The target is a gene transfer agent family protein from Methylobacteriaceae, and the sequence used here may be only one domain of it. Gene transfer agents are phage-like particles that carry pieces of bacterial DNA between cells.

Target sequence: MSRTAHVAFFGDHDHTFDLAKPELIRELENLTGVGIGALVGRVIETRTFFHADLEAVLRLGLIGGGVHPKPAAHLVETYLPLMPLAEVQTIAIGTLAALWFGVKPTPEHIVNEETEQ

The site combines several surfaces. Target helices supplied Ile44, Glu45, Thr90, Ile93, Gly94, Ala97, Ala98 and Phe101, a largely nonpolar patch with an acidic edge. Strands added His6, Val7, Ala8, Phe9 and Asp14. Loops contributed Arg47 and the stretch from Val103 to Val111, which includes Lys104, Pro107 and Glu108.

The binder is an 80-residue helical miniprotein.

Starting design: SEEEELERRKEELKERMHRRIDEALKDASPKTKEAYKEYIDELIDDLLAKLGPGKDETVELIAISRIDQAAHEVRRRMRQ

The predicted pose of the binder on its target:
Amino acid sequence: MSRTAHVAFFGDHDHTFDLAKPELIRELENLTGVGIGALVGRVIETRTFFHADLEAVLRLGLIGGGVHPKPAAHLVETYLPLMPLAEVQTIAIGTLAALWFGVKPTPEHIVNEETEQ
Amino acid sequence: SEEEELERRKEELKERMHRRIDEALKDASPKTKEAYKEYIDELIDDLLAKLGPGKDETVELIAISRIDQAAHEVRRRMRQ
């Protein structure tokens, strides 16, 4: 699991969102019109983001997580309109925080160890 | 003192996130809940160290995102 990958349920399944590839960060900056630092600030801290910012973060995050571009666009087009914006924002925050700070392994891996035989 | 106030605010944030974990993972075992509480405490400490004092709200939003993911993962496993 990449240290910049965020796993979240989105629409139909758990999906991996990962923006670490430089080409994805550049595309995100092109789409949003701001540098990645300003985008993180407006999505997480000031909540002055546009809806298009959330769309771009989720779609490009899915592509970075291994979904091909066309299926990624389809997923976002299908499910984004069906979700409360607070839920969409939570996924976007998780994705951007994973990019910026990294992610430590969750306890799930630790607690799944086999018991003594 | 300022140091005491900052520590109090950090402890309050941790307590709020622990309550969120208890609610969101209410059907999980005590061992699972405790593991996620330790995880979230470490996350809060790490993020505040990196962001500096006064960023409690930002850290809280990140922590909520991680707790929501954990709750979904646990519920998914319990339905299998």
């Amino acid at each position: 699991m990449s240290r910049t990958a965020h796993v979240a349920f989105f629409g139909d399944h758990d999906h991996t969102f990962d923006l670490a590839k430089p080409e994805l960060i550049r595309e995100l900056e092109n789409l949003t019109g701001v540098g990645i630092g300003a985008l993180v600030g407006r999505v997480i801290e000031t909540r002055t983001f546009f809806h298009a910012d959330l769309e771009a973060v989720l779609r490009l995050g899915l592509i970075g997580g291994g979904v091909h571009p066309k299926p990624a666009a389809h997923l976002v087009e299908t499910y984004l309109p069906l979700m409360p914006l607070a839920e969409v924002q939570t996924i976007a925050i998780g994705t951007l925080a994973a990019l910026w700070f990294g992610v430590k392994p969750t306890p799930e891996h630790i607690v799944n160890e086999e018991t003594e035989q | 003192s300022e140091e005491e106030e900052l520590e109090r605010r950090k402890e309050e944030l941790k307590e709020r996130m622990h309550r969120r974990i208890d609610e969101a993972l209410k059907d999980a075992s005590p061992k699972t809940k405790e593991a996620y509480k330790e995880y979230i405490d470490e996350l809060i400490d790490d993020l505040l160290a990196k962001l500096g004092p006064g960023k409690d709200e930002t850290v809280e939003l990140i922590a909520i995102s991680r707790i929501d993911q954990a709750a979904h993962e646990v519920r998914r496993r319990m339905r299998q």

In the starting model, binder helix 2 set Ala35, Tyr36 and Tyr39 against the target's Pro107, and Leu47, Lys50 and Leu51 against its Phe101. Binder helix 3 ran from Glu57, paired with the target's Arg47, through Ile62, Ser65, Gln69 and His72 to Arg76, paired with the target's Asp14. Every structure and binding effect described here was computed, and none has been tested in the laboratory. Each mutant was compared with the incumbent, the best design up to that point.

### Trial 1: alanine in place of Ile62

With alanine in place of Ile62, the predicted effect was strongly negative, and the starting design remained the incumbent. Ile62, on binder helix 3, had packed against the target's Ala97 and Phe101. No reliable placement was found for the alanine. The likely reason is lost size: alanine offers much less nonpolar surface to this patch.

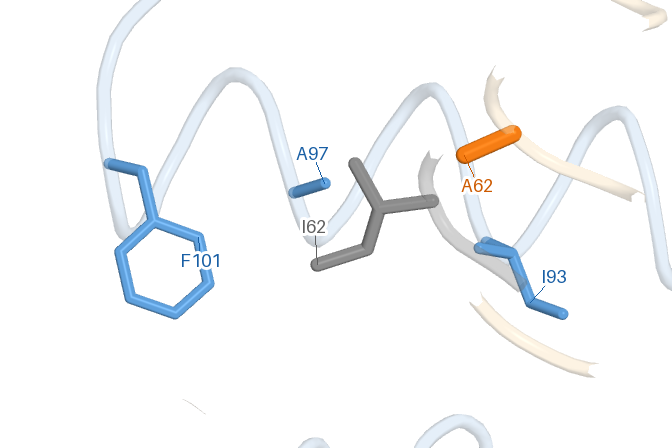
Alanine (orange) in place of the binder's Ile62 (gray), with the target's Ile93, Ala97 and Phe101 in blue. Here and below, any dashes link polar atoms that lie close in one sampled model; a bond that most other predictions lack is treated as absent in the text.

### Trial 2: tyrosine in place of Ile62

This mutant carried tyrosine in place of Ile62, and its predicted affinity decreased, though less drastically than with alanine. The incumbent was kept. Tyrosine packed on the target's Ile93, Gly94 and Ala97 but gave up Phe101. Contact alone was evidently not enough; the larger, partly polar ring probably suited the patch less well than isoleucine.

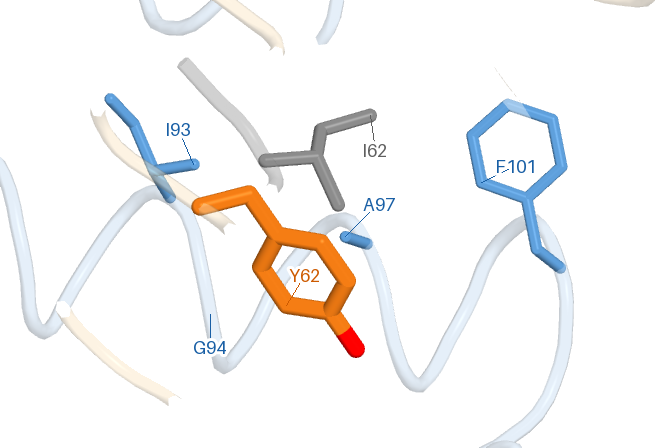
Tyrosine in place of the binder's Ile62, near the target's Ile93, Gly94, Ala97 and Phe101.

### Trial 3: glutamine in place of Arg77

Glutamine in place of Arg77 left predicted affinity about where it was, so the incumbent stood. Near the end of helix 3, Arg77 had formed a salt bridge with the target's Glu108 and a hydrogen bond to its Asn112. Uncharged glutamine held no lasting contact. The lost charge pair seems to have contributed little to the prediction.

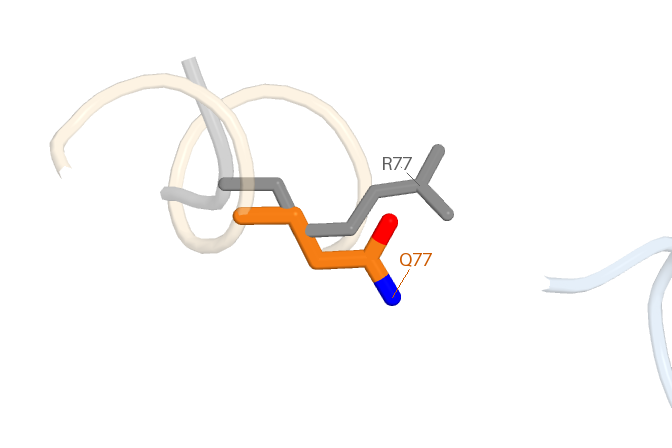
Glutamine in place of the binder's Arg77, with no target residue close enough to be drawn.

### Trial 4: lysine in place of Ile62

For the mutant with lysine in place of Ile62, the predicted effect was strongly negative, and the incumbent did not change. The contacts of Ile62 with the target's Ala97 and Phe101 gave way to a side chain that could not be placed with confidence. A positive charge is a poor match for a nonpolar patch, which probably explains the loss.

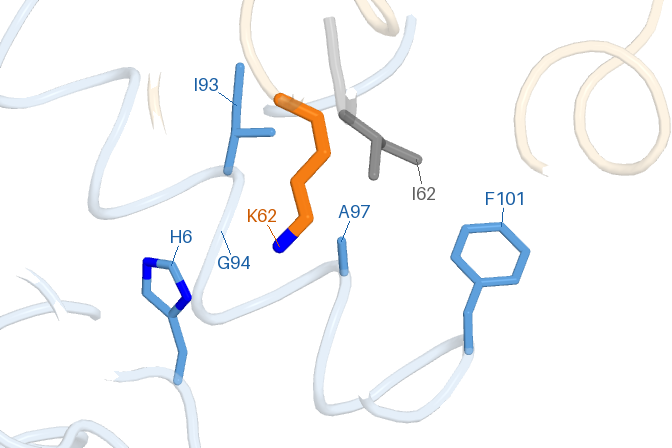
Lysine in place of the binder's Ile62, near the target's His6, Ile93, Gly94, Ala97 and Phe101.

### Trial 5: glutamine in place of Arg66

Predicted affinity decreased with glutamine in place of Arg66, and the incumbent was retained. Arg66, on helix 3, had made only light contact with the target's Ala97, Ala98, Gly102 and Val103; glutamine merely grazed His6. Elsewhere, the binder's Tyr36 gained a hydrogen bond to the target's Glu108. Glutamine is shorter and uncharged, but contacts this slight do not fully explain the drop.

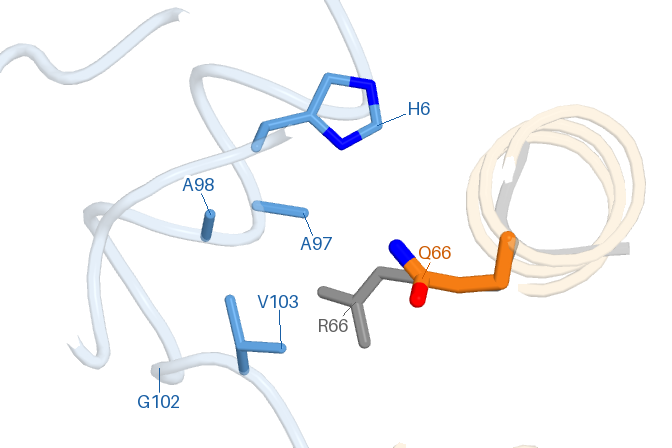
Glutamine in place of the binder's Arg66, near the target's His6, Ala97, Ala98, Gly102 and Val103.

### Trial 6: arginine in place of Lys50

With arginine in place of Lys50 on helix 2, no clear change was predicted. The incumbent carried on. Both side chains packed against the target's Phe101, and both are long and positively charged, so the replacement probably preserved what mattered here.

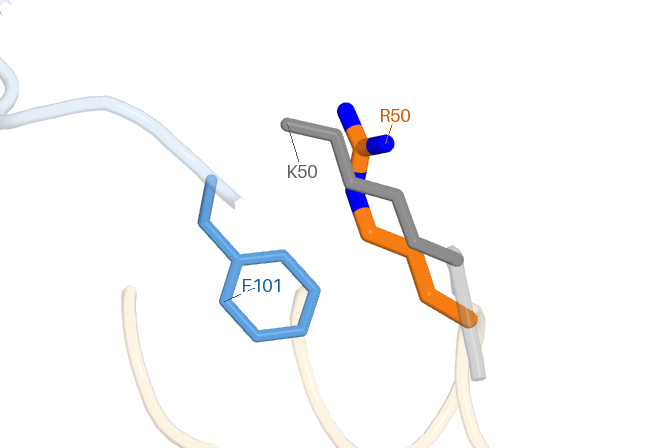
Arginine in place of the binder's Lys50, beside the target's Phe101.

### Trial 7: glutamate in place of Arg66

Glutamate in place of Arg66 had a negative predicted effect, leaving the incumbent as it was. The light contacts of Arg66 with the target's Ala97, Ala98, Gly102 and Val103 were replaced by an uncertain placement. Glutamate reverses the charge, while glutamine had only removed it; both lost ground, which hints that the positive charge was useful. The contacts show no partner for it.

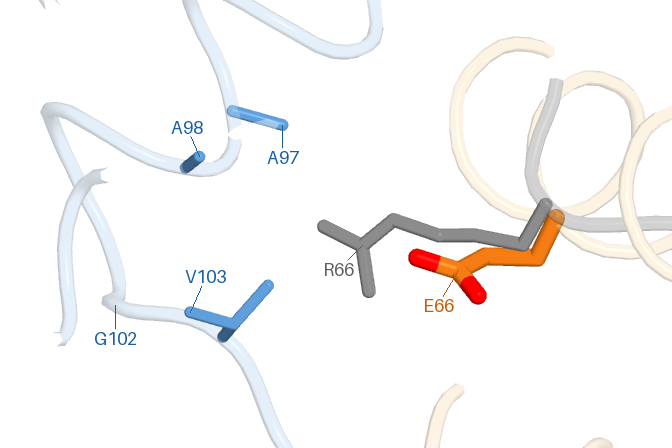
Glutamate in place of the binder's Arg66, near the target's Ala97, Ala98, Gly102 and Val103.

### Trial 8: serine in place of Gln69

The mutant with serine in place of Gln69 showed a large predicted gain in affinity and became the incumbent. Gln69, on helix 3, had packed on the target's Val7 and hydrogen-bonded to its backbone. Serine kept the hydrogen bond without the packing. Its smaller size may have suited the strand better. Away from the replacement, the binder's Lys31 packed on the target's Ile110 and Tyr36 on its Val111, so the source of the gain is not certain.

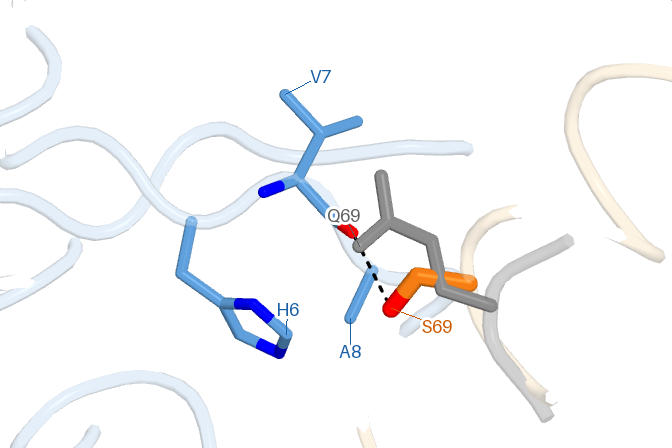
Serine in place of the binder's Gln69, near the target's His6, Val7 and Ala8.

### Trial 9: isoleucine in place of His72

Isoleucine in place of His72 had a positive predicted effect, and this mutant took over as the incumbent, with Ser69 retained. His72 had packed on the target's Phe9; isoleucine packed on Val7, Ala8 and Asp14 instead. A nonpolar side chain probably suits Val7 and Ala8 better than histidine does. Other contacts shifted too: the binder's Arg77 regained its salt bridge with the target's Glu108, while Arg66 lost a hydrogen bond to the backbone of Gly102 and Thr32 lost its packing on Ile110.

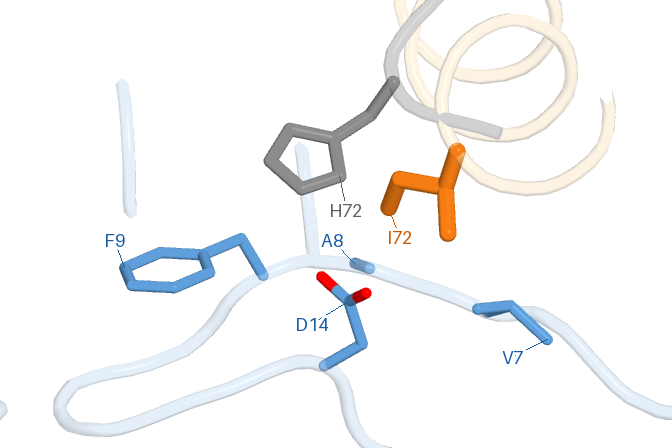
Isoleucine in place of the binder's His72, near the target's Val7, Ala8, Phe9 and Asp14.

### Trial 10: methionine in place of Leu51

Predicted affinity held steady with methionine in place of Leu51, so the incumbent was unchanged. Leu51, on helix 2, packed on the target's Phe101; methionine did the same and also reached Glu45. The two side chains are both nonpolar and similar in size, a plausible reason for the tie.

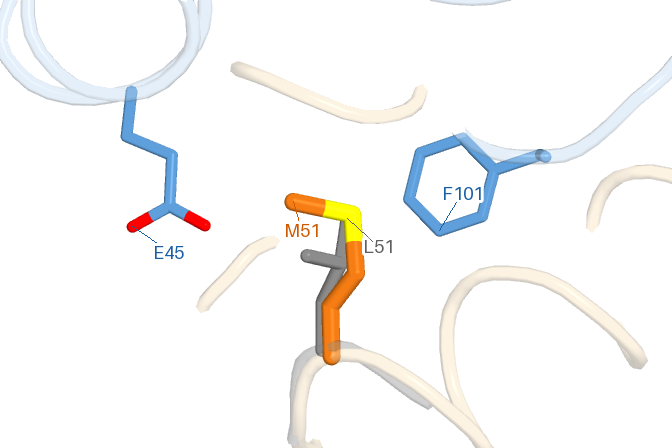
Methionine in place of the binder's Leu51, near the target's Glu45 and Phe101.

### Trial 11: valine in place of Ile72

Valine in place of Ile72 made no real difference to predicted affinity, and the incumbent kept isoleucine. Valine still packed on the target's Ala8 and Asp14 but released Val7. It is slightly smaller and equally nonpolar, so this spot appears to tolerate either.

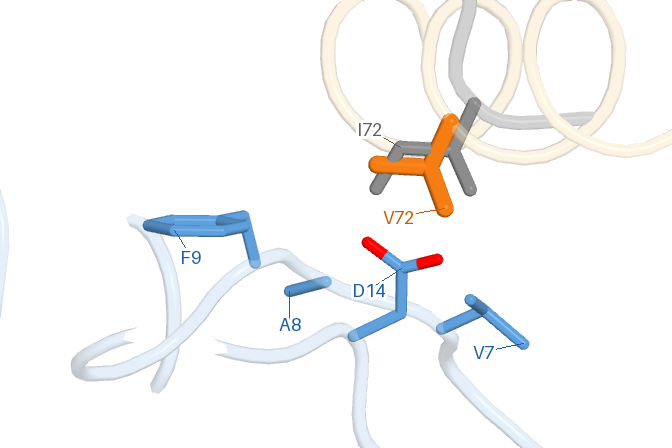
Valine in place of the binder's Ile72, near the target's Val7, Ala8, Phe9 and Asp14.

### Trial 12: alanine in place of Ser65

With alanine in place of Ser65, predicted affinity increased, and the mutant became the incumbent alongside Ser69 and Ile72. Ser65, on helix 3, had hydrogen-bonded to the target's His6 and to the backbone of Thr90 and Gly94. Alanine kept only faint contact with those residues. Losing hydrogen bonds would not normally suggest a gain; perhaps a small nonpolar side chain was simply easier to bury.

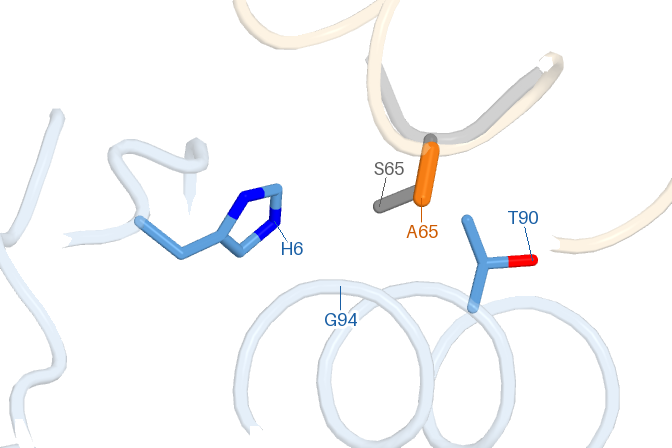
Alanine in place of the binder's Ser65, near the target's His6, Thr90 and Gly94.

### Trial 13: leucine in place of Ala65

Leucine in place of Ala65 brought a decrease in predicted affinity, and the incumbent kept its alanine. Leucine packed on the target's Thr90 and Ile93, and the binder's Arg66 gained hydrogen bonds to the backbone of Ala97 and Gly102. Yet the binder's Glu57 lost its salt bridge with Arg47, and Thr58 lost its packing on Ile44 and Glu45. Leucine was probably too large for this position.

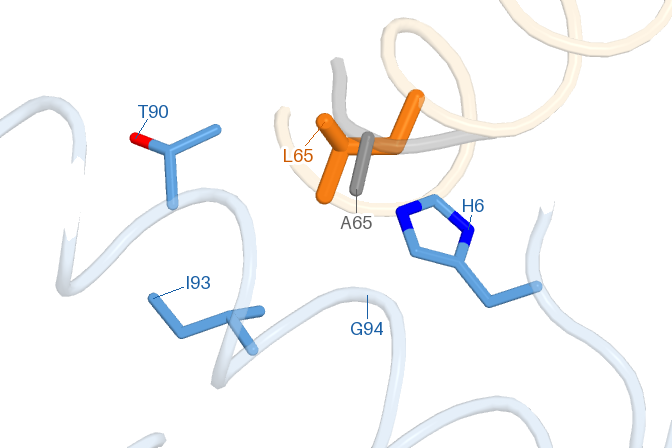
Leucine in place of the binder's Ala65, near the target's His6, Thr90, Ile93 and Gly94.

### Trial 14: valine in place of Ile72

Valine in place of Ile72, now tried alongside Ala65, was again predicted to be neutral. The incumbent remained. This time valine packed on the target's Val7 and Asp14 rather than Ala8, and the binder's Arg76 packed on Asp14. The nonpolar character was preserved, which fits the repeated result.

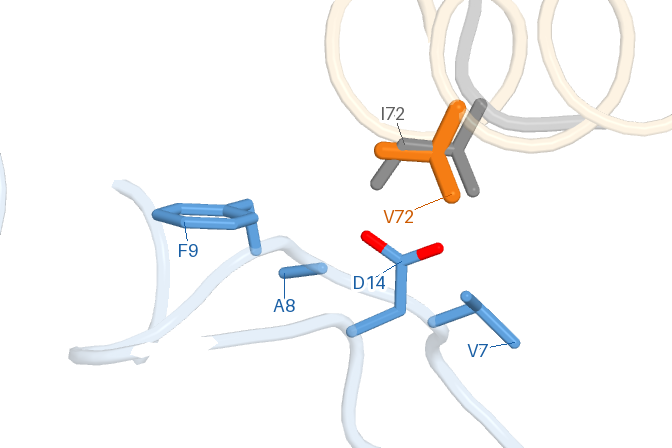
Valine in place of the binder's Ile72, with Ala65 present, near the target's Val7, Ala8, Phe9 and Asp14.

### Trial 15: asparagine in place of Leu43

Asparagine in place of Leu43 produced no meaningful predicted change, and the incumbent was kept. Leu43, on helix 2, had no lasting contact with the target, and asparagine only grazed Lys104. Small shifts at the binder's Asp46 and Arg66 came with no net benefit. A side chain with so little contact probably has little influence.

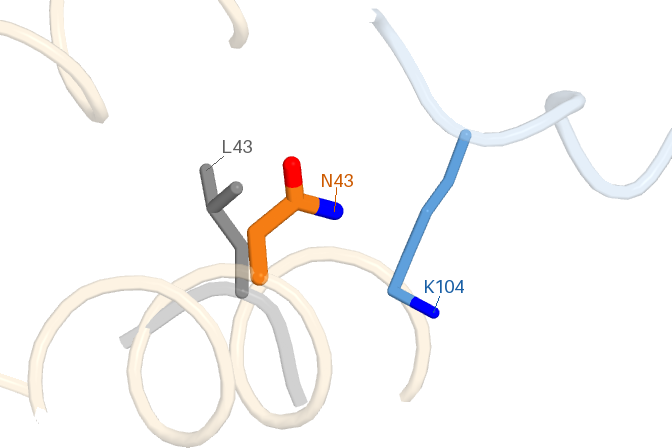
Asparagine in place of the binder's Leu43, near the target's Lys104.

### Trial 16: methionine in place of Leu51

Retested in the newer incumbent, methionine in place of Leu51 was once more level in predicted affinity, and leucine stayed. Methionine again packed on the target's Glu45 as well as Phe101. The added contact brought no predicted advantage, in keeping with an exchange between similar nonpolar side chains.

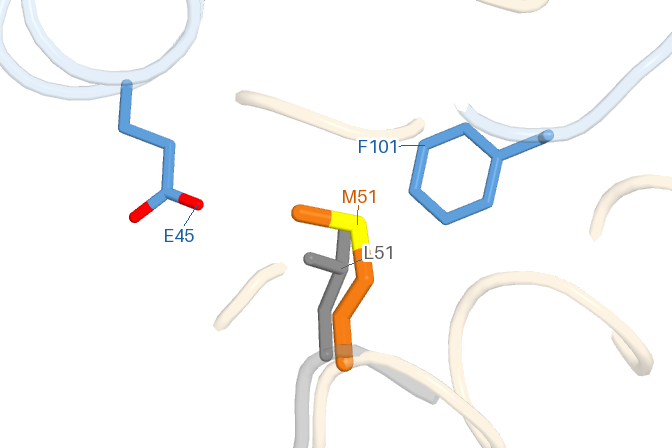
Methionine in place of the binder's Leu51, with Ala65 present, near the target's Glu45 and Phe101.

### Trial 17: glutamine in place of Glu57

Glutamine in place of Glu57 had a predicted effect close to nil, so the incumbent held. Glu57, at the start of helix 3, formed a salt bridge with the target's Arg47. Neutral glutamine only brushed against Arg47, and the binder's Thr58 lost its packing on Glu45. The charge pair appears to have added little.

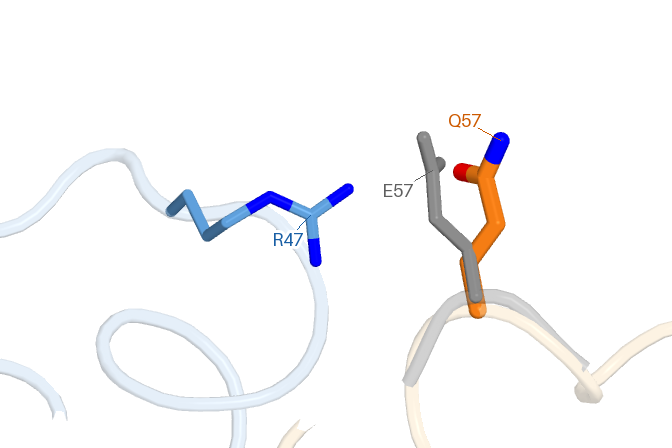
Glutamine in place of the binder's Glu57, near the target's Arg47.

### Trial 18: aspartate in place of Glu42

Predicted affinity barely moved with aspartate in place of Glu42, and the incumbent stood. Glu42, on helix 2, had paired with the target's Lys104 in the starting model but no longer held a steady contact in the incumbent. Aspartate, shorter with the same charge, made none either, so there was little to lose.

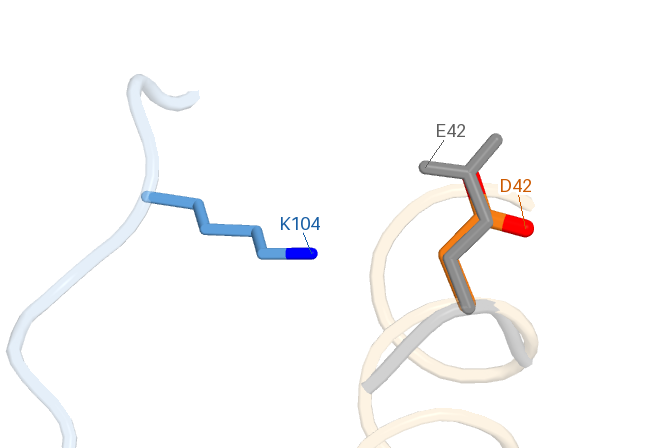
Aspartate in place of the binder's Glu42, near the target's Lys104.

### Trial 19: asparagine in place of Asp68

Asparagine in place of Asp68 was predicted to bind about as well as the incumbent, which was not replaced. Both side chains, on helix 3, made only marginal contact with the target's Thr90. The binder's Thr58 lost its packing on Ile44, with no visible penalty. Removing the negative charge seems to have mattered little here.

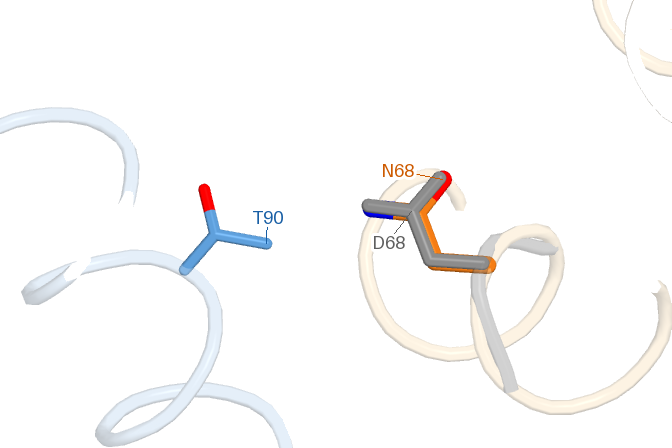
Asparagine in place of the binder's Asp68, near the target's Thr90.

### What this target wants from a binder

The best design overall was the one with Ala65, Ser69 and Ile72. Its predicted improvement over the starting design was large.

Final design: SEEEELERRKEELKERMHRRIDEALKDASPKTKEAYKEYIDELIDDLLAKLGPGKDETVELIAIARIDSAAIEVRRRMRQ

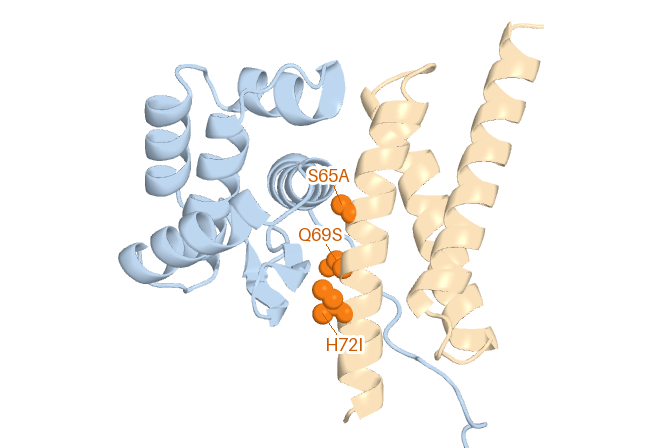
The whole final complex, with the target in pale blue, the binder in pale orange and the changed side chains as orange spheres.

The predictions favor a binder whose helix 3 carries a graded set of side chains. Position 62 wants isoleucine against the target's nonpolar helical patch: alanine, tyrosine and lysine all lost ground. Position 65 wants something small, with alanine favored over serine and leucine. At 69, serine was strongly favored over glutamine, perhaps for its size, while still bonding to the backbone of the target's Val7. Position 72 wants a nonpolar, branched side chain facing Val7 and Ala8; isoleucine and valine were equivalent there, and isoleucine beat histidine. Arginine is best kept at 66, although the contacts do not fully show why.

On helix 2, the target's Phe101 accepted leucine or methionine at 51 and lysine or arginine at 50. Tyr36 and Tyr39 packed around Pro107 in the final model, but neither was varied, so their importance is only suggested.

What to avoid is a charge or a much smaller side chain at 62, bulk at 65, and loss of the positive charge at 66. Nor should surface salt bridges be counted on for large gains: removing those at 57 and 77 cost little in the predictions.